Scientist: A lone tryptophan sits among the prolines and aliphatic side chains of this site. The target is a SirB1 N-terminal domain-containing protein from Actinomycetota, and its partner is a 64-residue minibinder.

The target sequence is MDPADRFVELVNRPASESHLDLMAGLIGASFEPSTDVGDVILGLDRLADGCAPSFDSIMSALFMSGQLRGNKADYGDPANSYLHRVLATGLGIPITLGICAMEVGRRLDVPIEGIGLPGHFLVRCNNELADPFHGGQRYSADELEPAWQRITGMTVPLDRRLVQPTHTRSILLRMLNNLKNTLVAMDEPGPLGTLAKLRGAFPELANERAEHARWLRHWN

The starting binder is MKSETIKKQEEFYKALVRLLDLMDEGDSEESEKEIKELRKKLKSLFGTDTVFGIFGGYQIILED

The two are predicted to dock like this:
Amino acid sequence: MDPADRFVELVNRPASESHLDLMAGLIGASFEPSTDVGDVILGLDRLADGCAPSFDSIMSALFMSGQLRGNKADYGDPANSYLHRVLATGLGIPITLGICAMEVGRRLDVPIEGIGLPGHFLVRCNNELADPFHGGQRYSADELEPAWQRITGMTVPLDRRLVQPTHTRSILLRMLNNLKNTLVAMDEPGPLGTLAKLRGAFPELANERAEHARWLRHWN
Amino acid sequence: MKSETIKKQEEFYKALVRLLDLMDEGDSEESEKEIKELRKKLKSLFGTDTVFGIFGGYQIILED
Repeated sequence: MDPADRFVELVNRPASESHLDLMAGLIGASFEPSTDVGDVILGLDRLADGCAPSFDSIMSALFMSGQLRGNKADYGDPANSYLHRVLATGLGIPITLGICAMEVGRRLDVPIEGIGLPGHFLVRCNNELADPFHGGQRYSADELEPAWQRITGMTVPLDRRLVQPTHTRSILLRMLNNLKNTLVAMDEPGPLGTLAKLRGAFPELANERAEHARWLRHWN
Repeated sequence: MKSETIKKQEEFYKALVRLLDLMDEGDSEESEKEIKELRKKLKSLFGTDTVFGIFGGYQIILED
């Protein structure tokens, strides 16, 4: 089955049938269909094999070591959103690096949560925050707002209602929004059509149907 | 020193936070009117008119 068709089939199913590693892997495979999403799953398994089962070990092995890093040189490269590319290059954006941490944690029974902040994505385990994009840098609760303001350039207070676990569906939406921003700027018909198909599966994005239809028409 | 992009993101963020405040405070005629205006403002900027859309759209807008 085509990866985009598989994504559309699964994304509105119960969480037990739409796990984050599979769903995030299908996003990347939808844009690069020669990719086997099974290789993404195996790649995450191999990362977990290299870690001891603790938050500190995972942060150290994946991020402090430099094995996975933020792509500061080419932040806008859409490949930073494709898990198969992140695993192959070691370069990603905050959310895809966070997914790697979460999925390694899940494999090791270390409960790592994604914390989707406005403009940045962190991970948390047992009230300890870390930043995969910045080498696993740790933040206490008191350090979070100043760090977030420094990272994003925003000067407003960080509303604590937004410091909540970000679940699979919200993570997938954030990935697709990042891709929308990148791919609209690139204005290539093939990738925009793939994007329209993936985003079209979300009832939350019903207001975008005319835009999706335009993207789909332009390469037919 | 703030860029125009950051200023615009802060305005979106403030409107979203105000909407969340009003929804947490419960029902009144005044809060319902402000909620309606905030949803319209966020919809014009985001293209969504639902609580799920506003919350999901907030994440979409602020993740660059």

How do they meet?

Colleague: Every structure and binding outcome here is computed, with nothing measured experimentally. Residues numbered above 100 are the target's, and the rest are the binder's. On binder helix 1, Y13 nestles against that tryptophan, W148, and against P118, V156 and L162. E10 hydrogen-bonds to T155, while D21 and D24 form salt bridges with R161.

Scientist: What does D49→P/F52→S do in helix 3?

Colleague: It is predicted to be beneficial and becomes the running best. D49 has no stable partner and F52 only grazes E204, whereas S52 and the P49 backbone hydrogen-bond to the target's N181. The binder shifts, pairing the backbones of I54 and G119 and letting Q59 bond to N177. These polar contacts may explain the gain, but neither replacement can be credited alone.

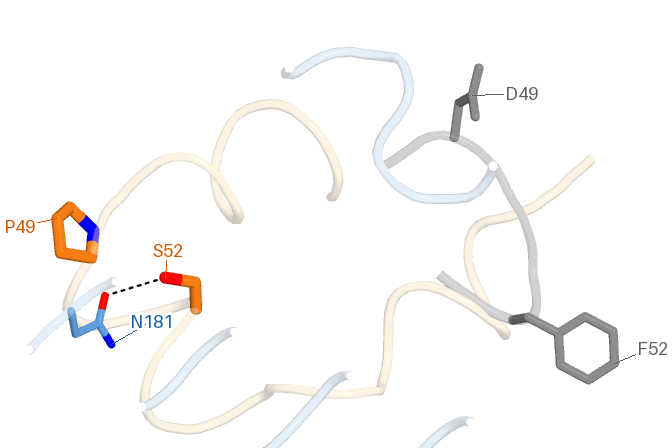
D49→P/F52→S beside N181, with the old binder overlaid on the new pose, old side chains gray, new ones orange and target residues blue. Dashes in these pictures mark polar contacts in a single prediction; some don't hold up in repeat predictions, and the text doesn't count them.

Scientist: How about I6→Q/Q59→E, in helix 1 and the C-terminal loop?

Colleague: That mutant is predicted to be deleterious, so it is dropped. I6 rests against G153 and M154, but Q6 merely brushes T152. Position 59 trades N177 and L205 for L173. The binder also moves, losing the S52 bond to N181 and the I60 contact with L173, which may contribute to the setback.

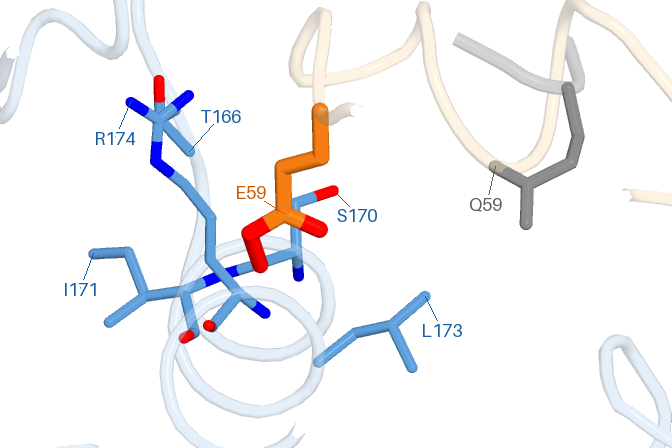
Q59→E near target S170, L173 and R174, with the old binder overlaid on the new pose.

Scientist: And E10→R/L20→F, both in helix 1?

Colleague: The pair is predicted to be strongly deleterious and is discarded. R10 still bonds to T155 but loses glutamate's hold on that residue's backbone and on M154 and V156. Nearby, K2 releases T155 and I6 leaves G153. F20 adds L162 but loses the backbone bond to R161. Either the charge reversal or the bulky ring could be unseating the helix.

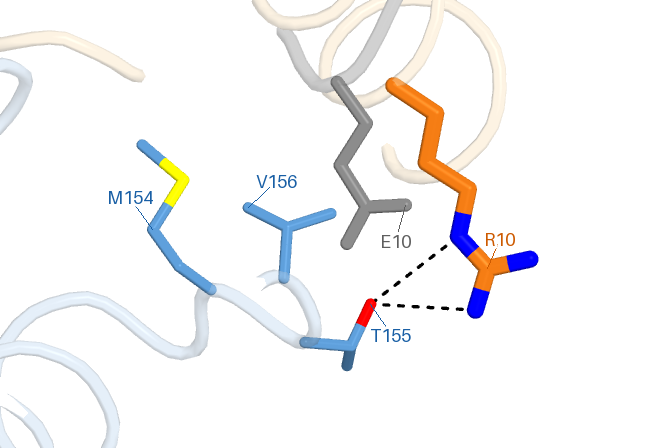
E10→R beside target M154, T155 and V156.

Scientist: What if two glycines gain side chains, with G53→S/G57→N?

Colleague: The effect is predicted to be neutral, and the running best stands. Both glycines only skim the target. S53, in helix 3, leans on N181, while N57, in the loop, hydrogen-bonds to R174 and the G116 backbone. However, S52 loses its bond to N181, perhaps cancelling the gains.

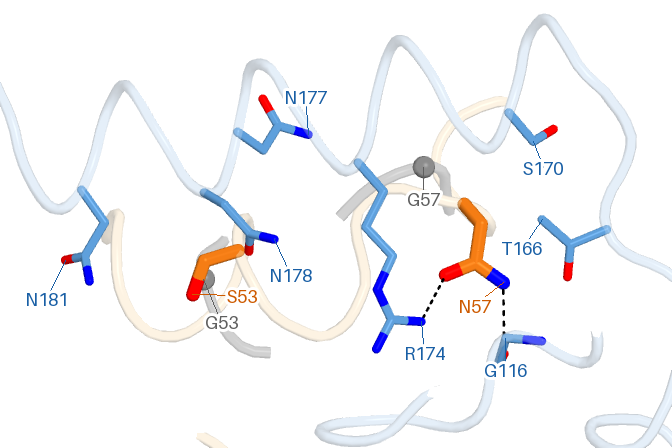
G53→S/G57→N among target G116, S170, R174 and N181.

Scientist: How does K14→M/E63→V fare?

Colleague: It is predicted to be deleterious and is not kept. In helix 1, methionine touches V156 just as lysine does. At the tail, E63 hardly reaches E204, whereas V63 contacts N177 and makes backbone bonds to G119 and R174. These come with a different binding pose, apparently a less favorable one overall.

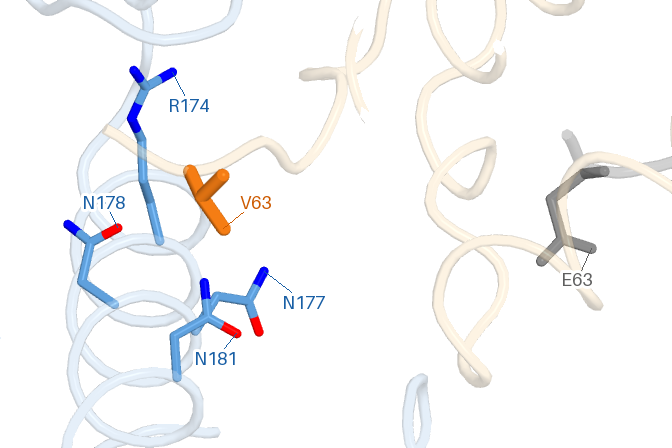
E63→V near target R174, N177, N178 and N181, with the old binder overlaid on the new pose.

Scientist: What about I6→Q/I60→E?

Colleague: This mutant is predicted to be beneficial and takes over as the running best. Q6 exchanges isoleucine's packing for a hydrogen bond to the G153 backbone. Loop residue 60 leaves R169, S170 and L173 and sits near E204, a like-charge pairing that does not explain a gain. The benefit may come from Q6 or from new contacts elsewhere: Y13 with M154, L20 with L162, and the G56 backbone with N177.

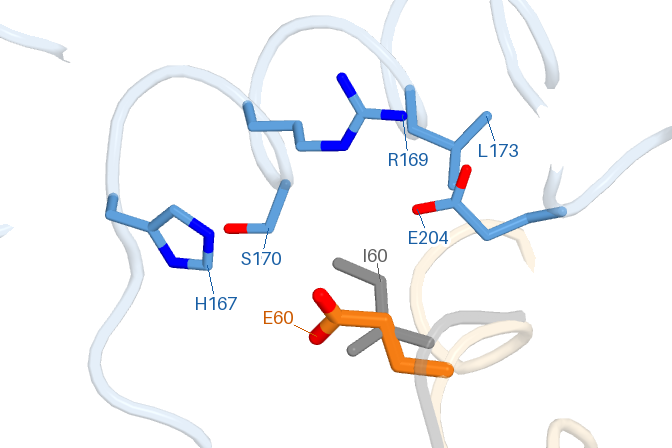
I60→E with target R169, S170, L173 and E204.

Scientist: And the loop replacements T48→I/Q59→E?

Colleague: Together they are predicted to be beneficial, and both join the running best. Residue 48 has no lasting target contact either way. Q59 lies against L205, while E59 meets L173 and E204 and accepts a hydrogen bond from N177, which G56 releases. Q6 and E59 also occur in an earlier, losing mutant, so their effect may depend on the residues at 48 and 60.

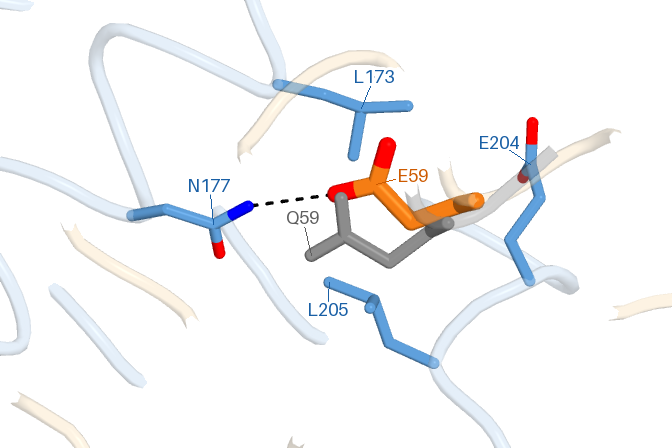
Q59→E among target L173, N177, E204 and L205.

Scientist: Back in helix 3, what comes of S52→F/I54→D?

Colleague: That is predicted to be strongly deleterious, and neither is retained. Residue 52 moves from N177 to T152, and Y58 loses L162. D54 preserves the backbone pairing with G119 and even adds bonds to R174 and N178. Stripping water from a carboxylate, or fitting in the larger ring, may cost more than those bonds repay.

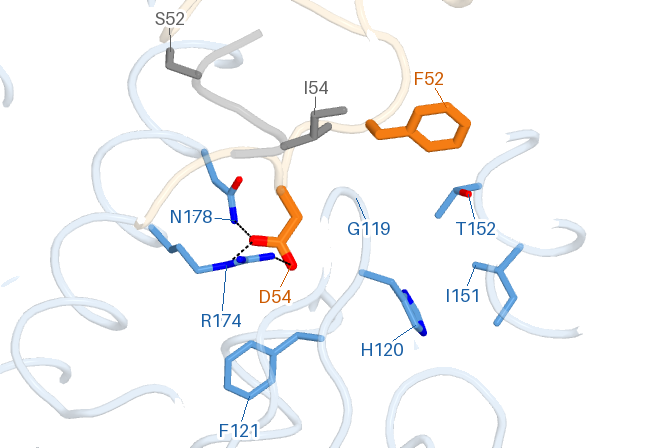
S52→F/I54→D near target G119, T152, R174 and N178.

Scientist: What happens with Q9→G/I54→M?

Colleague: The combination is predicted to be deleterious and is set aside. M54 keeps the G119 pairing and extends to P118 and M154, though P49 loses V184. Q9 has no regular partner and G9 scarcely meets M154, but glycine's flexibility could destabilize helix 1.

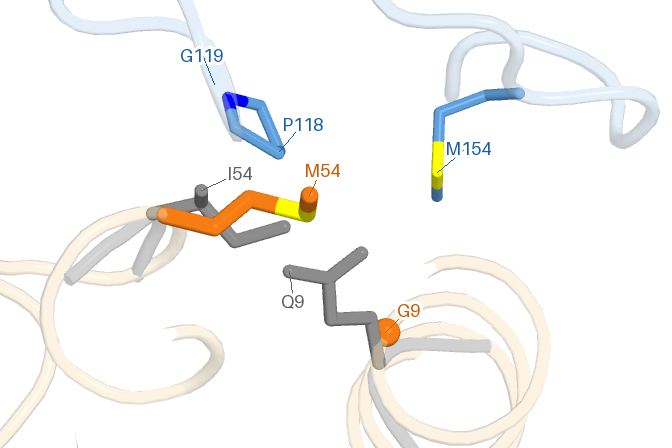
Q9→G/I54→M beside target P118, G119 and M154.

Scientist: And E10→N/F55→A, in helices 1 and 3?

Colleague: It is predicted to be strongly deleterious, leaving the running best unchanged. The shorter N10 loses glutamate's hydrogen bonds to T155, and K2 no longer rests there. A55 lacks the ring that covers P118. A polar anchor and a hydrophobic contact vanish together, so their costs cannot be separated.

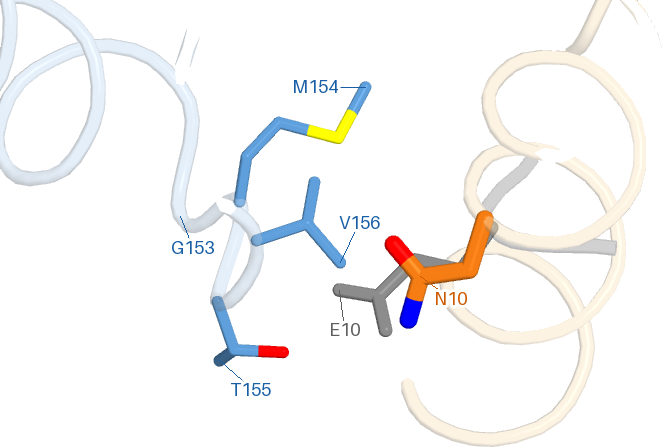
E10→N alongside target G153, M154, T155 and V156.

Scientist: Suppose the methionine has another partner, as in G47→D/I54→M?

Colleague: Then the mutant is predicted to be neutral and is not adopted. In helix 2, residue 47 swaps a faint contact with K180 for one with N207. M54 again adds P118 and M154 while holding G119. Methionine therefore seems tolerable, which points toward Q9→G as the earlier liability without proving it.

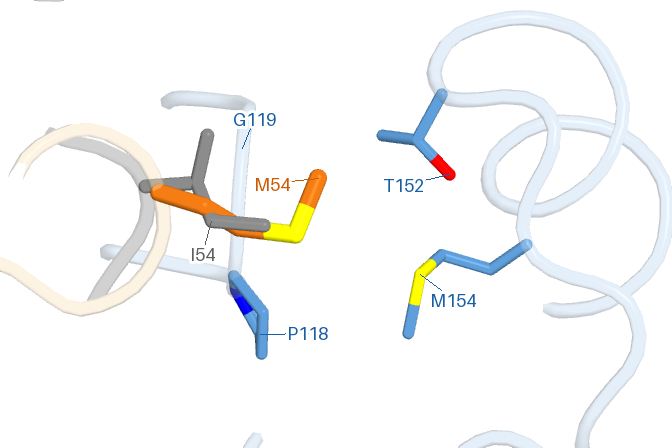
I54→M near target P118, G119, T152 and M154.

Scientist: What do the charge changes L20→E/E63→K bring?

Colleague: They are predicted to be neutral, so the running best stays. Like leucine, E20 lies against R161 and bonds to it through the backbone, something that needs no particular side chain. K63 engages E204 more closely than glutamate does, but the opposite charges bring no evident advantage.

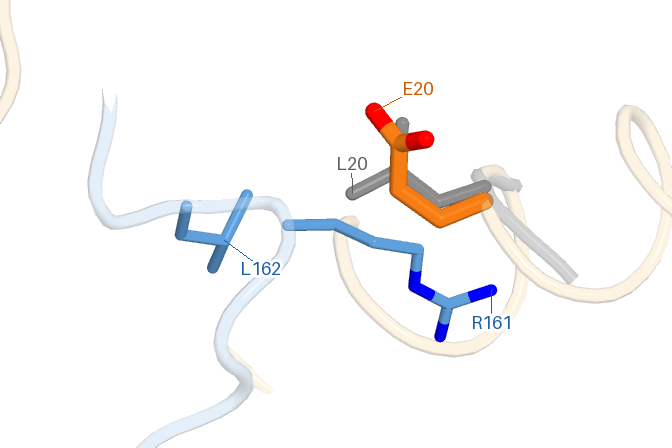
L20→E beside target R161 and L162.

Scientist: How about G57→L/Y58→W in the loop?

Colleague: This pair is predicted to be strongly deleterious and is rejected. L57 presses against G116, T166 and R174, where glycine makes only glancing contacts, and W58 keeps tyrosine's partner, L162. I54 gains P118 while P49 loses V184. The added bulk may strain the loop, although the neutral mutant containing N57 suggests glycine is not essential.

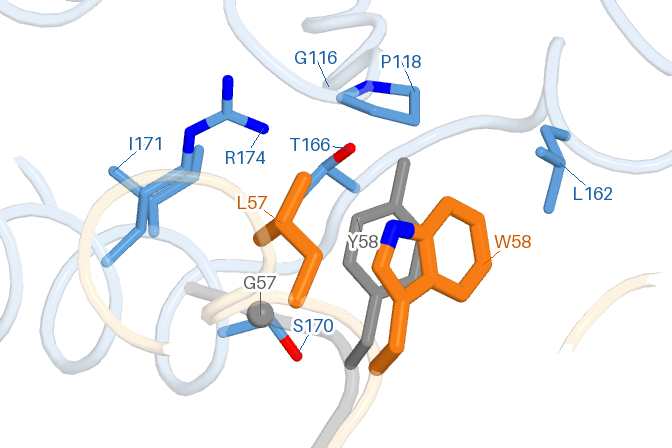
G57→L/Y58→W among target G116, L162, T166 and R174.

Scientist: And L16→I/G47→M, in helices 1 and 2?

Colleague: The result is predicted to be neutral, and neither carries forward. I16 firms up a marginal contact with L162, and M47 reaches N207 and E208 instead of skimming K180. Methionine against such polar neighbors probably earns little.

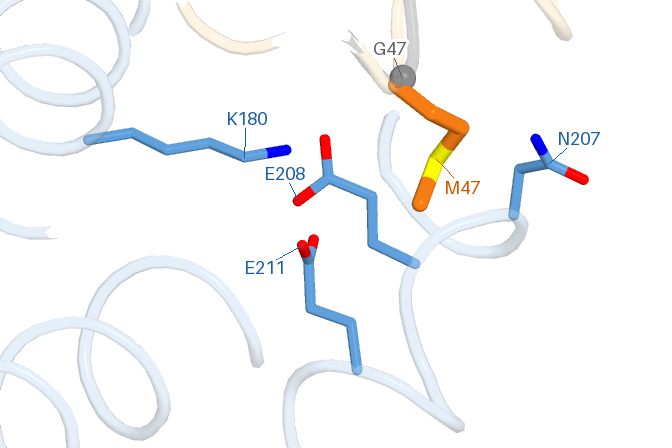
G47→M with target K180, N207, E208 and E211.

Scientist: Staying in helix 2, what of K43→V/G47→A?

Colleague: It is predicted to be deleterious, so K43 and G47 remain. Before and after, residue 43 only brushes N207 and residue 47 only brushes K180. The contacts do not explain the loss, though valine's poor fit to helices might.

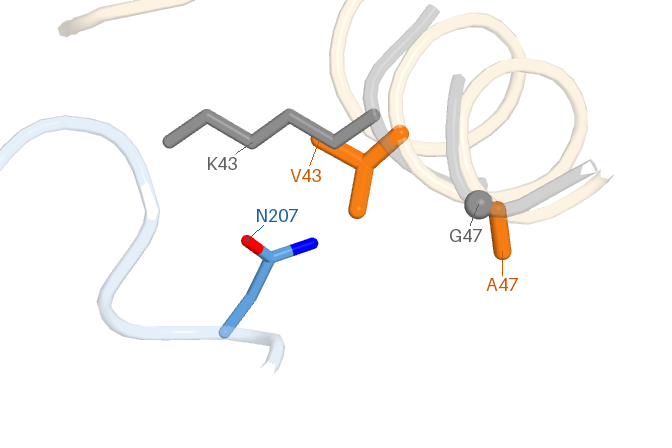
K43→V/G47→A near target N207.

Scientist: What does I61→L/E63→D do at the tail?

Colleague: These replacements are predicted to be neutral and are left out. L61 grazes L162 and Q164, where isoleucine has no settled contact, and D63 loses a faint touch on E204. Both preserve their chemistry at the fringe of the interface, which plausibly accounts for the result.

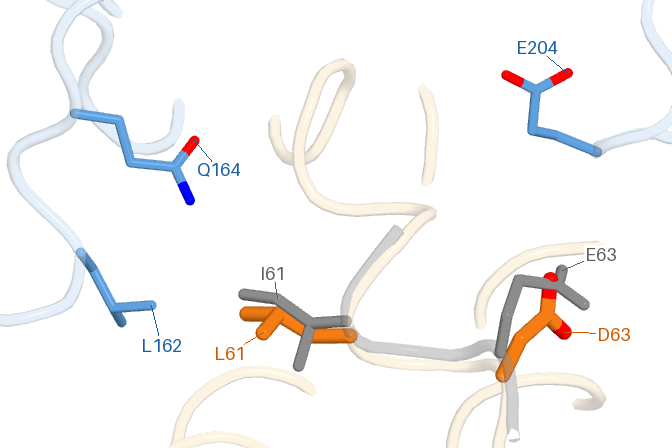
I61→L/E63→D with target L162, Q164 and E204.

Scientist: And Y13→L/S52→P?

Colleague: That mutant is predicted to be strongly deleterious and is discarded. L13 retains P118, W148 and M154 but loses V156, L162 and tyrosine's hydrogen bonds to the P157 and D159 backbone. P52 gives up N177 for a slight touch on N178, and the I54 pairing with G119 breaks. Despite new contacts from Q9, E10 and G53, losing the phenol or distorting helix 3 with proline could each be costly.

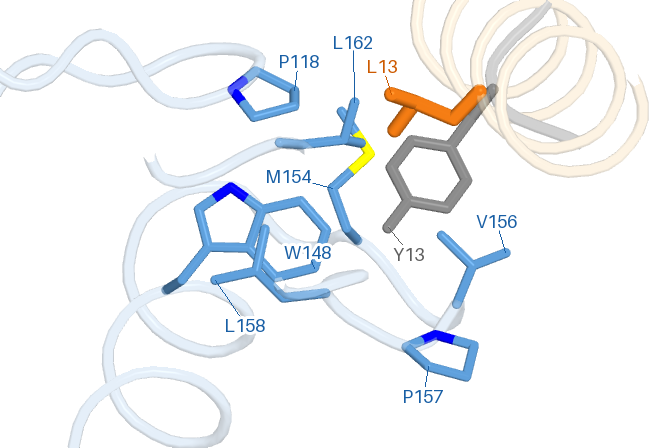
Y13→L among target P118, W148, M154, V156, P157 and L162.

Scientist: Which design is best overall?

Colleague: The one carrying I6→Q/T48→I/D49→P/F52→S/Q59→E/I60→E. It is predicted to be far better than the start, with a confidently modelled interface.

Its sequence is MKSETQKKQEEFYKALVRLLDLMDEGDSEESEKEIKELRKKLKSLFGIPTVSGIFGGYEEILED

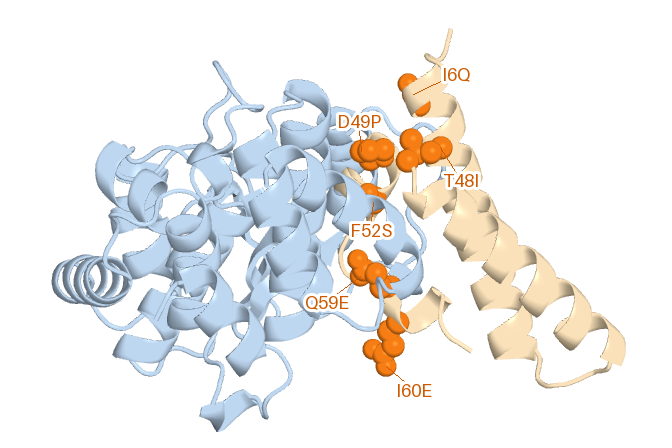
The whole final complex, with the target pale blue, the binder pale orange and side chains that differ from the start as orange spheres.

Scientist: So what does this target want from a binder?

Colleague: The predictions favor a helix laid along the target's loop from G153 to D159. It offers tyrosine at 13 to fill the hydrophobic patch around W148 and bond to the backbone, glutamate at 10 for T155, and glutamine at 6 for G153. Acids at 21 and 24 pair with R161, though no mutant tests them.

Around helix 3, they favor proline at 49 against K180, N181 and V184, a small polar residue at 52, and a hydrophobic one at 54 whose backbone pairs with G119. Aromatic rings at 55 and 58 cover P118 and L162, and glutamate at 59 bonds to N177 when I48 and E60 accompany it.

Because the replacements come in pairs, these individual preferences remain inferences. The predictions argue against shortening or reversing the charge of residue 10, removing the rings at 13 or 55, placing charge at 54, enlarging 57 and 58 together, and putting glycine at 9 or proline at 52. Extra peripheral contacts seem to matter less than keeping the central ones intact.